Scientist: How does a nanobody grip a largely helical surface where aromatic and aliphatic side chains lie among acids and amides? The target is a GGDEF domain-containing protein from Prosthecochloris.

Target sequence: MNHNDNKNEQLPQTFIRQCSCGYYHLHYRYIMLTIPMHTLFGIMDECYTWEKMRSHESGMHCRNPFRLVVGVASLAILPEDFEEFNEAVQQAAYKALNIMQLIQQTGSQQ

Starting nanobody: QVQLQESGGGLVQAGSSLRLACAATGSNFDFLFFGWYRQAPGKQRGMVAIIFRGGRTFYADSVKGRFTISRDNAKNTVYLQMNSLKPEDTATYYCHALPSVVLLGDDDDGDYWGQGTQVTVSS

Here is the predicted structure of the unmutated complex.
Amino acid sequence: MNHNDNKNEQLPQTFIRQCSCGYYHLHYRYIMLTIPMHTLFGIMDECYTWEKMRSHESGMHCRNPFRLVVGVASLAILPEDFEEFNEAVQQAAYKALNIMQLIQQTGSQQ
Amino acid sequence: QVQLQESGGGLVQAGSSLRLACAATGSNFDFLFFGWYRQAPGKQRGMVAIIFRGGRTFYADSVKGRFTISRDNAKNTVYLQMNSLKPEDTATYYCHALPSVVLLGDDDDGDYWGQGTQVTVSS
Repeated sequence: MNHNDNKNEQLPQTFIRQCSCGYYHLHYRYIMLTIPMHTLFGIMDECYTWEKMRSHESGMHCRNPFRLVVGVASLAILPEDFEEFNEAVQQAAYKALNIMQLIQQTGSQQ
Repeated sequence: QVQLQESGGGLVQAGSSLRLACAATGSNFDFLFFGWYRQAPGKQRGMVAIIFRGGRTFYADSVKGRFTISRDNAKNTVYLQMNSLKPEDTATYYCHALPSVVLLGDDDDGDYWGQGTQVTVSS
């Protein structure tokens, strides 16, 4: 971790880590959700759909929060947070897909 | 509960094309992720392509540019268009479906597999 004692260092509002248990920890502001891989893919899909809707409608969806329901939890991703949230989700999901592909291809390795 | 039925496999020469189809019956086709997987003798089942509900796709590096996955929600069918086939593509191809927990709530964490269809590519 790079510390900068001469500047304000701001932690990201969203980040995702894979637990050694195989589940994912999605952090958004003060909330952390523990989700399985298929839920991560579902969130990725919702982000993609929301982003496409925003690019077709000038202004309106830029002001509305992106809403997700995960189990019993409801999240409202603020408009200013969405790009960072989406990027974190996309990166984690594609990493998961690439790891899954690699494990399957190397099933005969030591 | 979802049932998957593959079709379209066969024996073809290298360089040929095939189109696999996977018909899904049961509820909630629109809320499923679909994929094609393949298994050659002596190997583990490997991912070929995945299509998400929004139409975004992901491909194994070995098939990029040659294979195209698509879905037709009106027909409850997923397709795999396989072009420029190589002997290395010889395998049993399986259709796979996984429910989206985000949209379906506390859905069963289980996945669904078809019975498989054989693709054999001769040199």

Colleague: It has to cover nonpolar patches while satisfying the polar groups between them. Every structure and binding outcome here is computed, not measured. Numbering runs sequentially along each chain rather than by an antibody scheme, and all mutations are in the binder.

Scientist: What do p.Asp30Ser and p.Phe33Met do in CDR1?

Colleague: They are predicted to be neutral, so the starting design remains the running best. Position 30 has no stable contact either way. Phe33 rests on target Phe41 and Gly42, while methionine keeps only Phe41, suggesting the ring is dispensable.

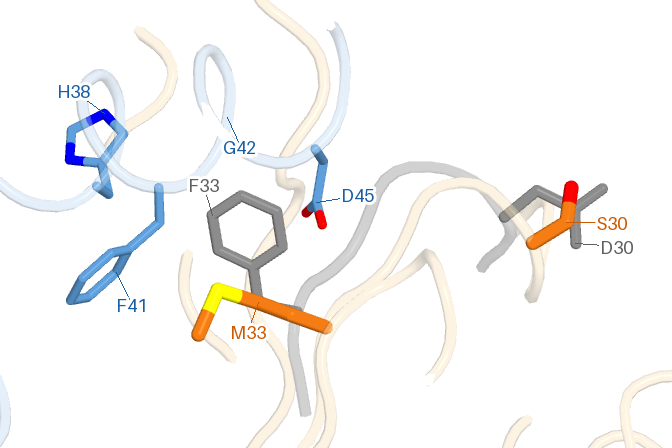
Mutations p.Phe33Met and p.Asp30Ser by target Phe41 and Gly42, with old side chains gray, new ones orange and target residues blue. Throughout, dashed lines are the polar contacts of just the one model drawn; the discussion ignores those that don't recur across predictions.

Scientist: And p.Gly54Ser in CDR2, with p.Gly105Leu and p.Gly110Val in CDR3?

Colleague: Predicted affinity is much higher, and all three enter the running best. Serine keeps glycine's backbone hydrogen bond to target Asp45, adds another to that acid and packs against target Tyr48. A hydroxyl suits a carboxylate, and the other two positions make no lasting contact, so serine is the likeliest contributor, though it isn't tested alone.

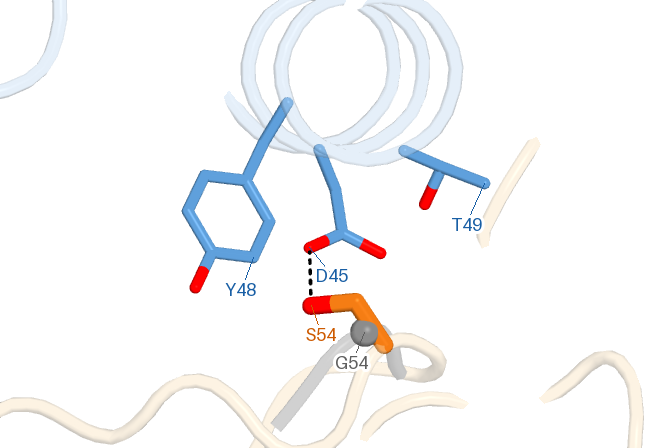
Mutation p.Gly54Ser with target Asp45, Tyr48 and Thr49.

Scientist: What about tyrosines: p.Phe52Tyr, p.Leu105Tyr and p.Asp109Tyr?

Colleague: That variant comes out far behind in the prediction, with no reliable binding arrangement. In the running best, CDR2's Phe52 lies against target Phe41, Met44 and Asp45, while the two CDR3 positions have no regular partner. An added hydroxyl may fit poorly in that partly nonpolar spot.

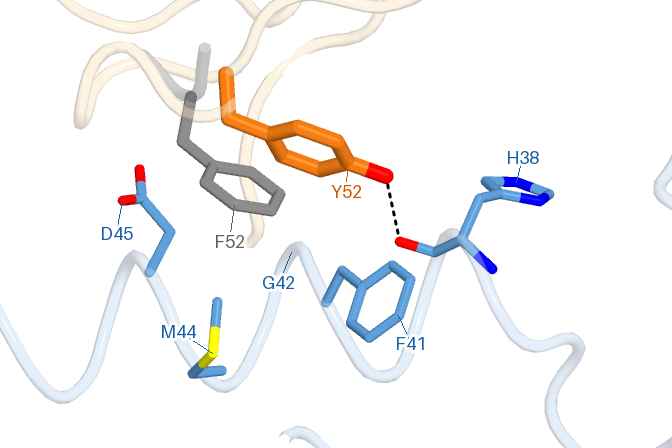
Mutation p.Phe52Tyr with target Phe41, Met44 and Asp45.

Scientist: How do p.Arg53Asn, p.Arg56Met and p.Leu103Ile fare?

Colleague: The predicted effect is negative. In CDR2, Asn53 retains a backbone bond to target Asp45 but loses arginine's salt bridge to Glu46. Met56 packs on target Met44 and Tyr48 but gives up the hydrogen bond to Gln90. Position 103 stays uninvolved, so the lost polar links probably matter.

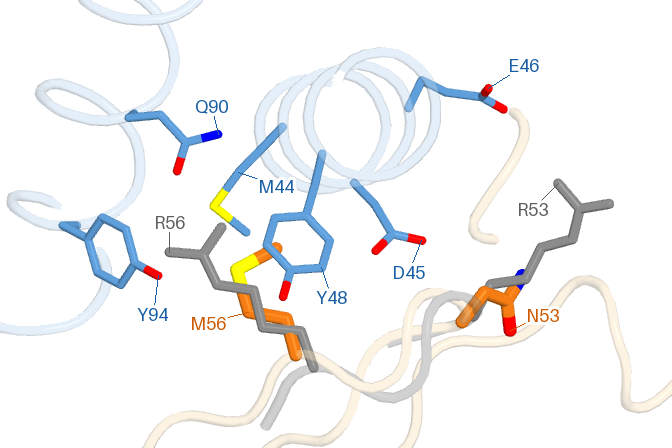
Mutations p.Arg56Met and p.Arg53Asn with target Glu46, Tyr48 and Gln90.

Scientist: Suppose the round combines p.Phe52Tyr, p.Ser54Trp and p.Leu104Thr?

Colleague: It is predicted to bind far more weakly. Tyr52 hydrogen-bonds to target Asp45 but leaves Phe41, and bulky Trp54 loses the backbone bond to Asp45. In CDR3, Thr104 trades a glancing contact with target Gly71 for a backbone bond to Thr39. The binder shifts, and the new bonds apparently don't compensate.

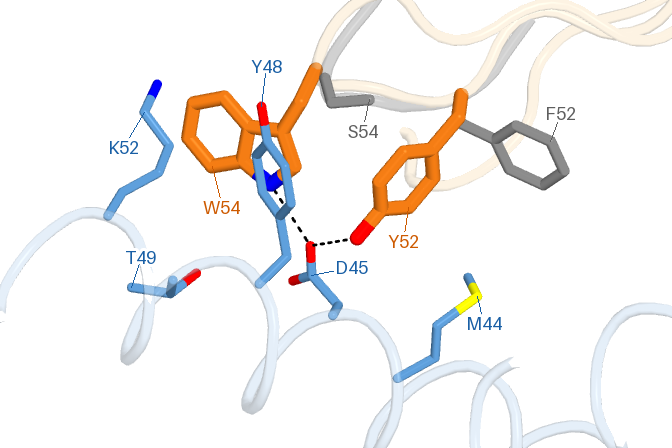
Mutations p.Phe52Tyr and p.Ser54Trp with target Met44, Asp45 and Tyr48, the old binder overlaid on the new pose.

Scientist: What happens with p.Ser54Asp, p.Tyr59His and p.Asp109Arg?

Colleague: They are predicted to be strongly deleterious. Asp54 still meets target Tyr48, but replaces serine's hydrogen bonds with a negative charge beside target Asp45. Repulsion is a plausible cause, since CDR2 position 59 only grazes target Gln101 either way and 109 remains unengaged.

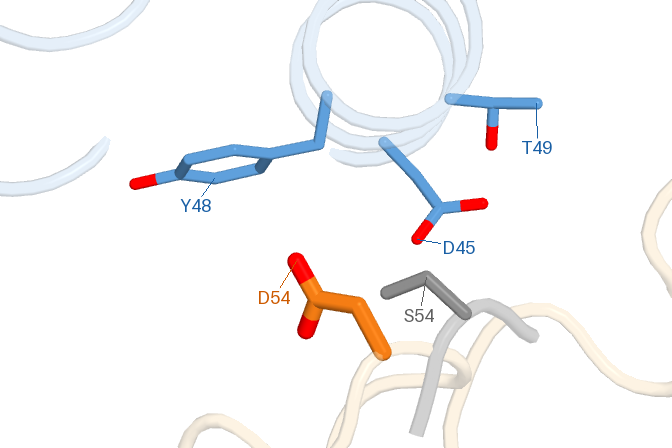
Mutation p.Ser54Asp with target Asp45 and Tyr48.

Scientist: And p.Phe52Leu with p.Phe58Tyr, both in CDR2?

Colleague: Predicted affinity is much lower, and the complex has no dependable model. Phe58 normally covers target Tyr94 and Leu97. Removing the ring at 52 or adding a hydroxyl at 58 could spoil the packing, but this round can't separate the two.

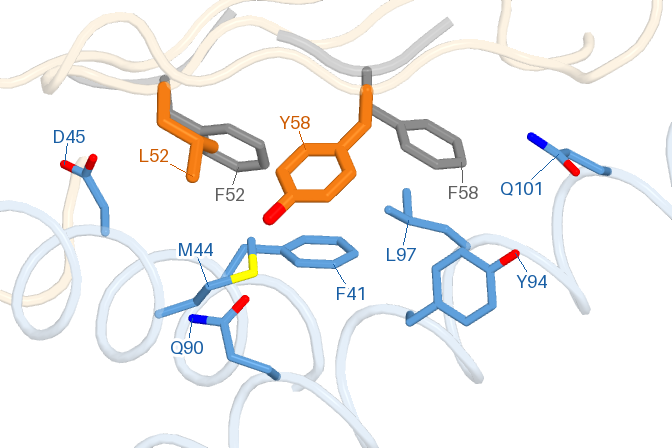
Mutations p.Phe58Tyr and p.Phe52Leu with target Phe41, Met44, Tyr94 and Leu97.

Scientist: What of p.Phe33Asp, p.Tyr59Arg and p.Leu104Phe?

Colleague: The predicted effect is strongly negative, leaving the binder's placement uncertain. The original residues at 59 and 104 only brush the target, whereas Phe33 contacts target Phe41. Putting a carboxylate against that ring may be costly in a way that methionine isn't.

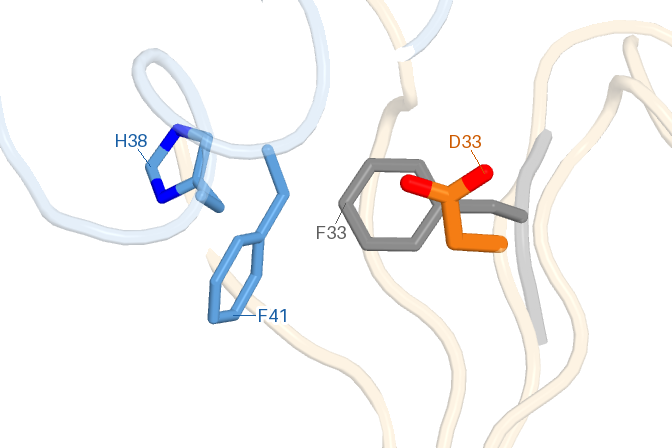
Mutation p.Phe33Asp with target His38 and Phe41.

Scientist: Where do p.Arg56Ser, p.Leu98Phe and p.Leu104Tyr land?

Colleague: Far behind in the prediction. Short Ser56 loses the bond to target Gln90 and hardly reaches Tyr48. In CDR3, Phe98 adds target Phe41 to leucine's His38 contact, and Tyr104 only skims the surface. As with methionine at 56, losing arginine's long polar reach may be the cost.

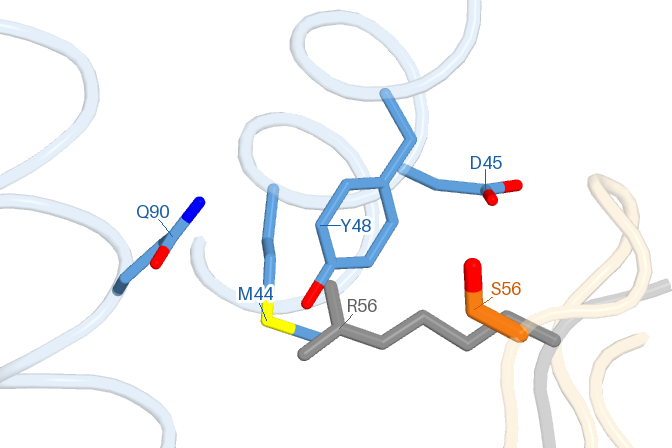
Mutation p.Arg56Ser with target Tyr48 and Gln90.

Scientist: How about p.Val102Leu and p.Leu104Asp in CDR3?

Colleague: This pair is predicted to bind more tightly and joins the running best. Val102 scarcely reaches target Val70, whereas leucine packs against target Thr39, Gly42, Ile43 and Val70, and its backbone hydrogen-bonds to that of Gly71. Asp104 stays peripheral, so the longer aliphatic chain probably helps by filling this hollow.

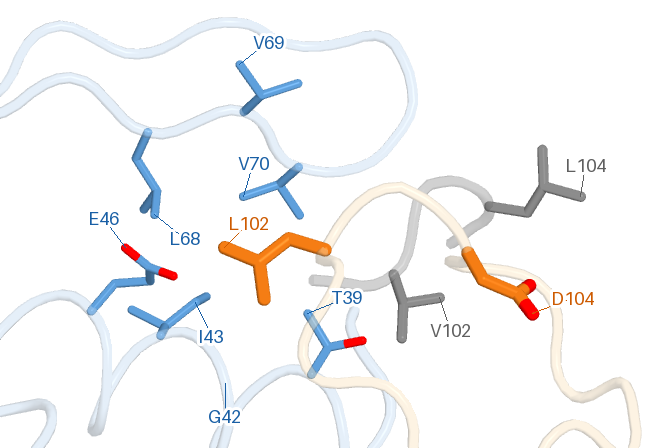
Mutations p.Val102Leu and p.Leu104Asp with target Thr39, Gly42, Ile43 and Val70.

Scientist: What follows from p.Phe58Ile, p.Ser100Leu and p.Leu105Ile?

Colleague: Predicted affinity drops sharply. The binder moves, and Ile58 keeps target Tyr94 but loses Leu97 and Asn98. In CDR3, Leu100 loses serine's light touch on target Gly42. Leu105, by now settled on target Val70 and Gly71, gives way to an isoleucine with only faint contacts. Side-chain shape seems to matter beyond hydrophobicity.

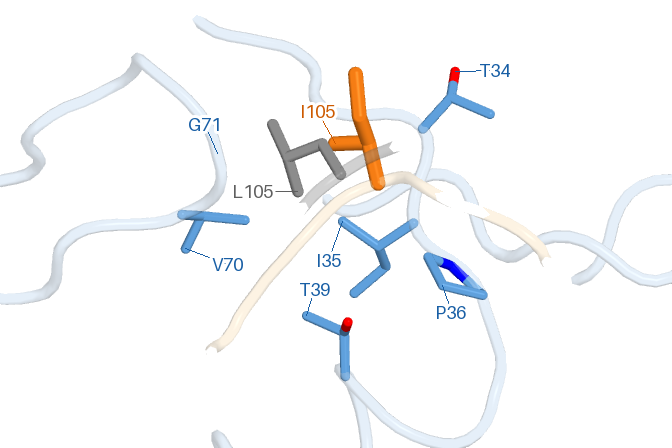
Mutation p.Leu105Ile with target Pro36, Val70 and Gly71.

Scientist: And p.Phe33Met, p.Leu98Arg and p.Leu103Arg?

Colleague: They come out ahead in the prediction, and the running best takes all three. Met33 loses the contact with target Phe41, Arg98 packs on target His38 as leucine does, and Arg103 loosens the contact with target Val69. These contacts don't explain the gain.

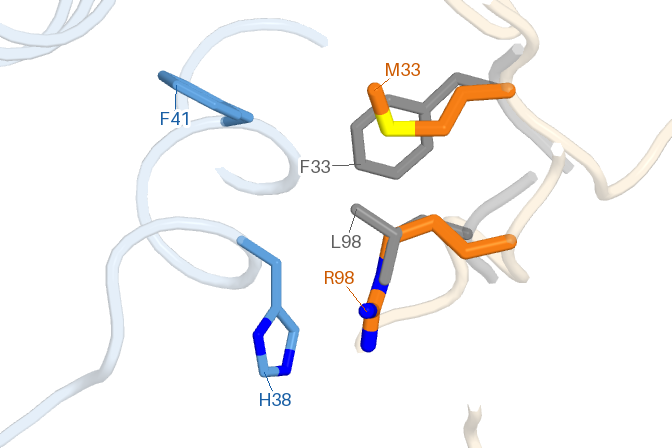
Mutations p.Phe33Met and p.Leu98Arg with target His38 and Phe41.

Scientist: What do p.Arg53Thr, p.Phe58Leu and p.Leu105Ile give?

Colleague: Much weaker predicted binding, with no trustworthy pose. They remove the arginine that pairs with target Glu46, the ring over target Tyr94, Leu97 and Asn98, and the leucine on target Gly71. Any of these losses could contribute.

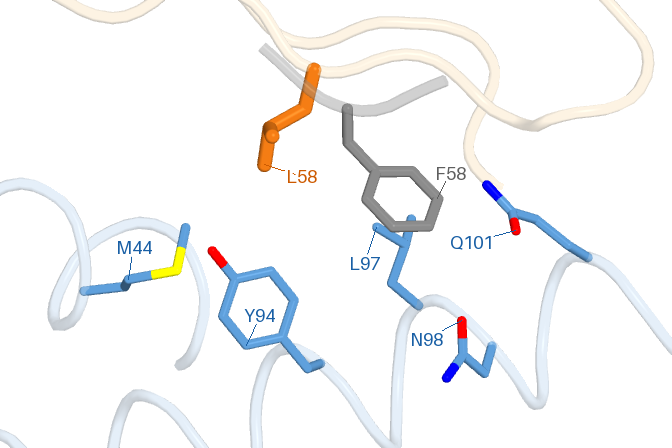
Mutation p.Phe58Leu with target Tyr94, Leu97 and Asn98.

Scientist: How does p.Asn28Ile do alongside p.Arg98Met and p.Ser100Thr?

Colleague: The combination is predicted to be deleterious. CDR1 position 28 has no stable contact before or after, Met98 still lies against target His38, and Thr100 lightly touches target His38 as well as Gly42. The contacts offer no clear reason.

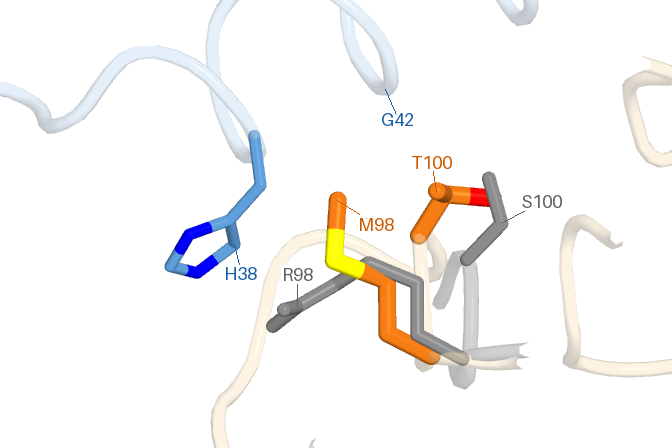
Mutations p.Arg98Met and p.Ser100Thr with target His38 and Gly42.

Scientist: What about p.Ser54Asn, p.Arg56Tyr and p.Leu102Tyr?

Colleague: That design falls far behind in the prediction and finds no convincing placement. It replaces the residues that hydrogen-bond to target Asp45, Gln90 and Gly71 all at once. Tyrosine may be too bulky for leucine's place against target Gly42, but the causes can't be separated.

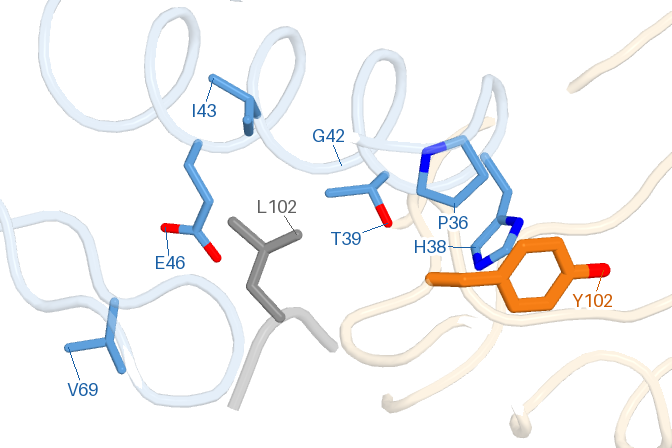
Mutation p.Leu102Tyr with target Thr39, Gly42 and Ile43, the variant overlaid on the earlier pose.

Scientist: And p.Arg98Met with p.Pro99Leu in CDR3?

Colleague: Predicted affinity is lower. Met98 keeps the contact with target His38, which Leu99 now grazes, but binder Arg53 loses its salt bridge to target Glu46. Both rounds with Met98 trail, hinting that arginine is preferable, although losing proline could also loosen the loop.

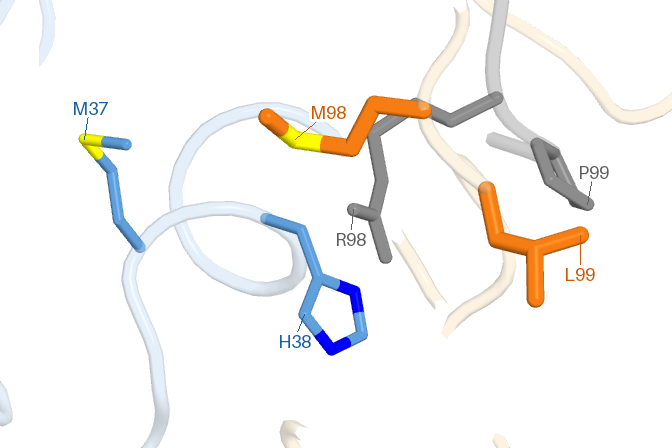
Mutations p.Arg98Met and p.Pro99Leu with target Met37 and His38.

Scientist: What is the effect of p.Phe58Trp, p.Leu102Ser and p.Asp107Val?

Colleague: It is negative in the prediction. Trp58 keeps target Tyr94 and Leu97 but loses Asn98, and CDR3 position 107 stays unengaged. Ser102 gives up leucine's packing and backbone bond, merely brushing target Val69, so it is probably too small and polar for the hollow.

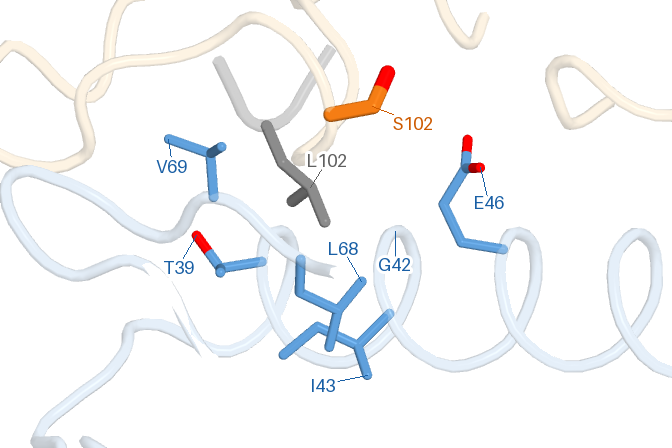
Mutation p.Leu102Ser with target Thr39, Gly42, Ile43 and Val69.

Scientist: Which design is best overall?

Colleague: The one carrying p.Phe33Met, p.Gly54Ser, p.Leu98Arg, p.Val102Leu, p.Leu103Arg, p.Leu104Asp, p.Gly105Leu and p.Gly110Val. It is predicted to bind much more tightly than the start, with a confidently modelled interface.

Its sequence: QVQLQESGGGLVQAGSSLRLACAATGSNFDFLMFGWYRQAPGKQRGMVAIIFRSGRTFYADSVKGRFTISRDNAKNTVYLQMNSLKPEDTATYYCHARPSVLRDLDDDDVDYWGQGTQVTVSS

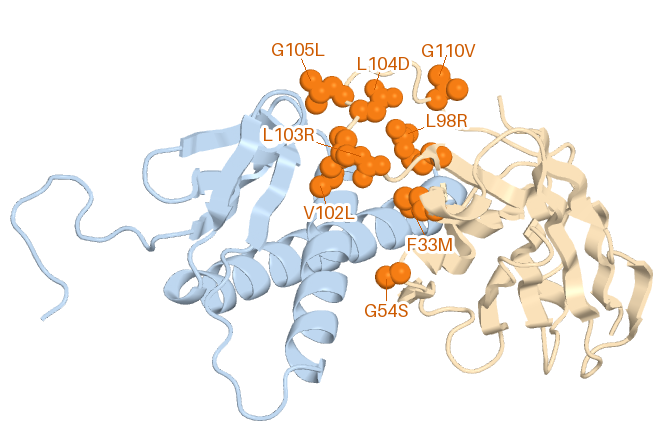
The whole final complex, with the target pale blue, the binder pale orange and side chains that differ from the start as orange spheres.

Scientist: So what does this target want from a binder?

Colleague: The predictions favor phenylalanine at binder positions 52 and 58, covering target Phe41, Met44, Tyr94 and Leu97. Around them, they favor a small hydroxyl at 54 for target Asp45, and arginines at 53 and 56 for target Glu46 and Gln90. In CDR3, they favor leucine at 102 against target Thr39, Gly42 and Ile43, leucine at 105 on target Gly71 and, more tentatively, arginine at 98 by target His38. Binder framework residues Met47 and Asp61 add backbone bonds to target Gln104 and Gln101, respectively.

The predictions disfavor acids at 33 or 54, bulk at 54, replacing those phenylalanines or arginines, and serine or tyrosine at 102. Because the mutations come in groups, each of these preferences is an inference.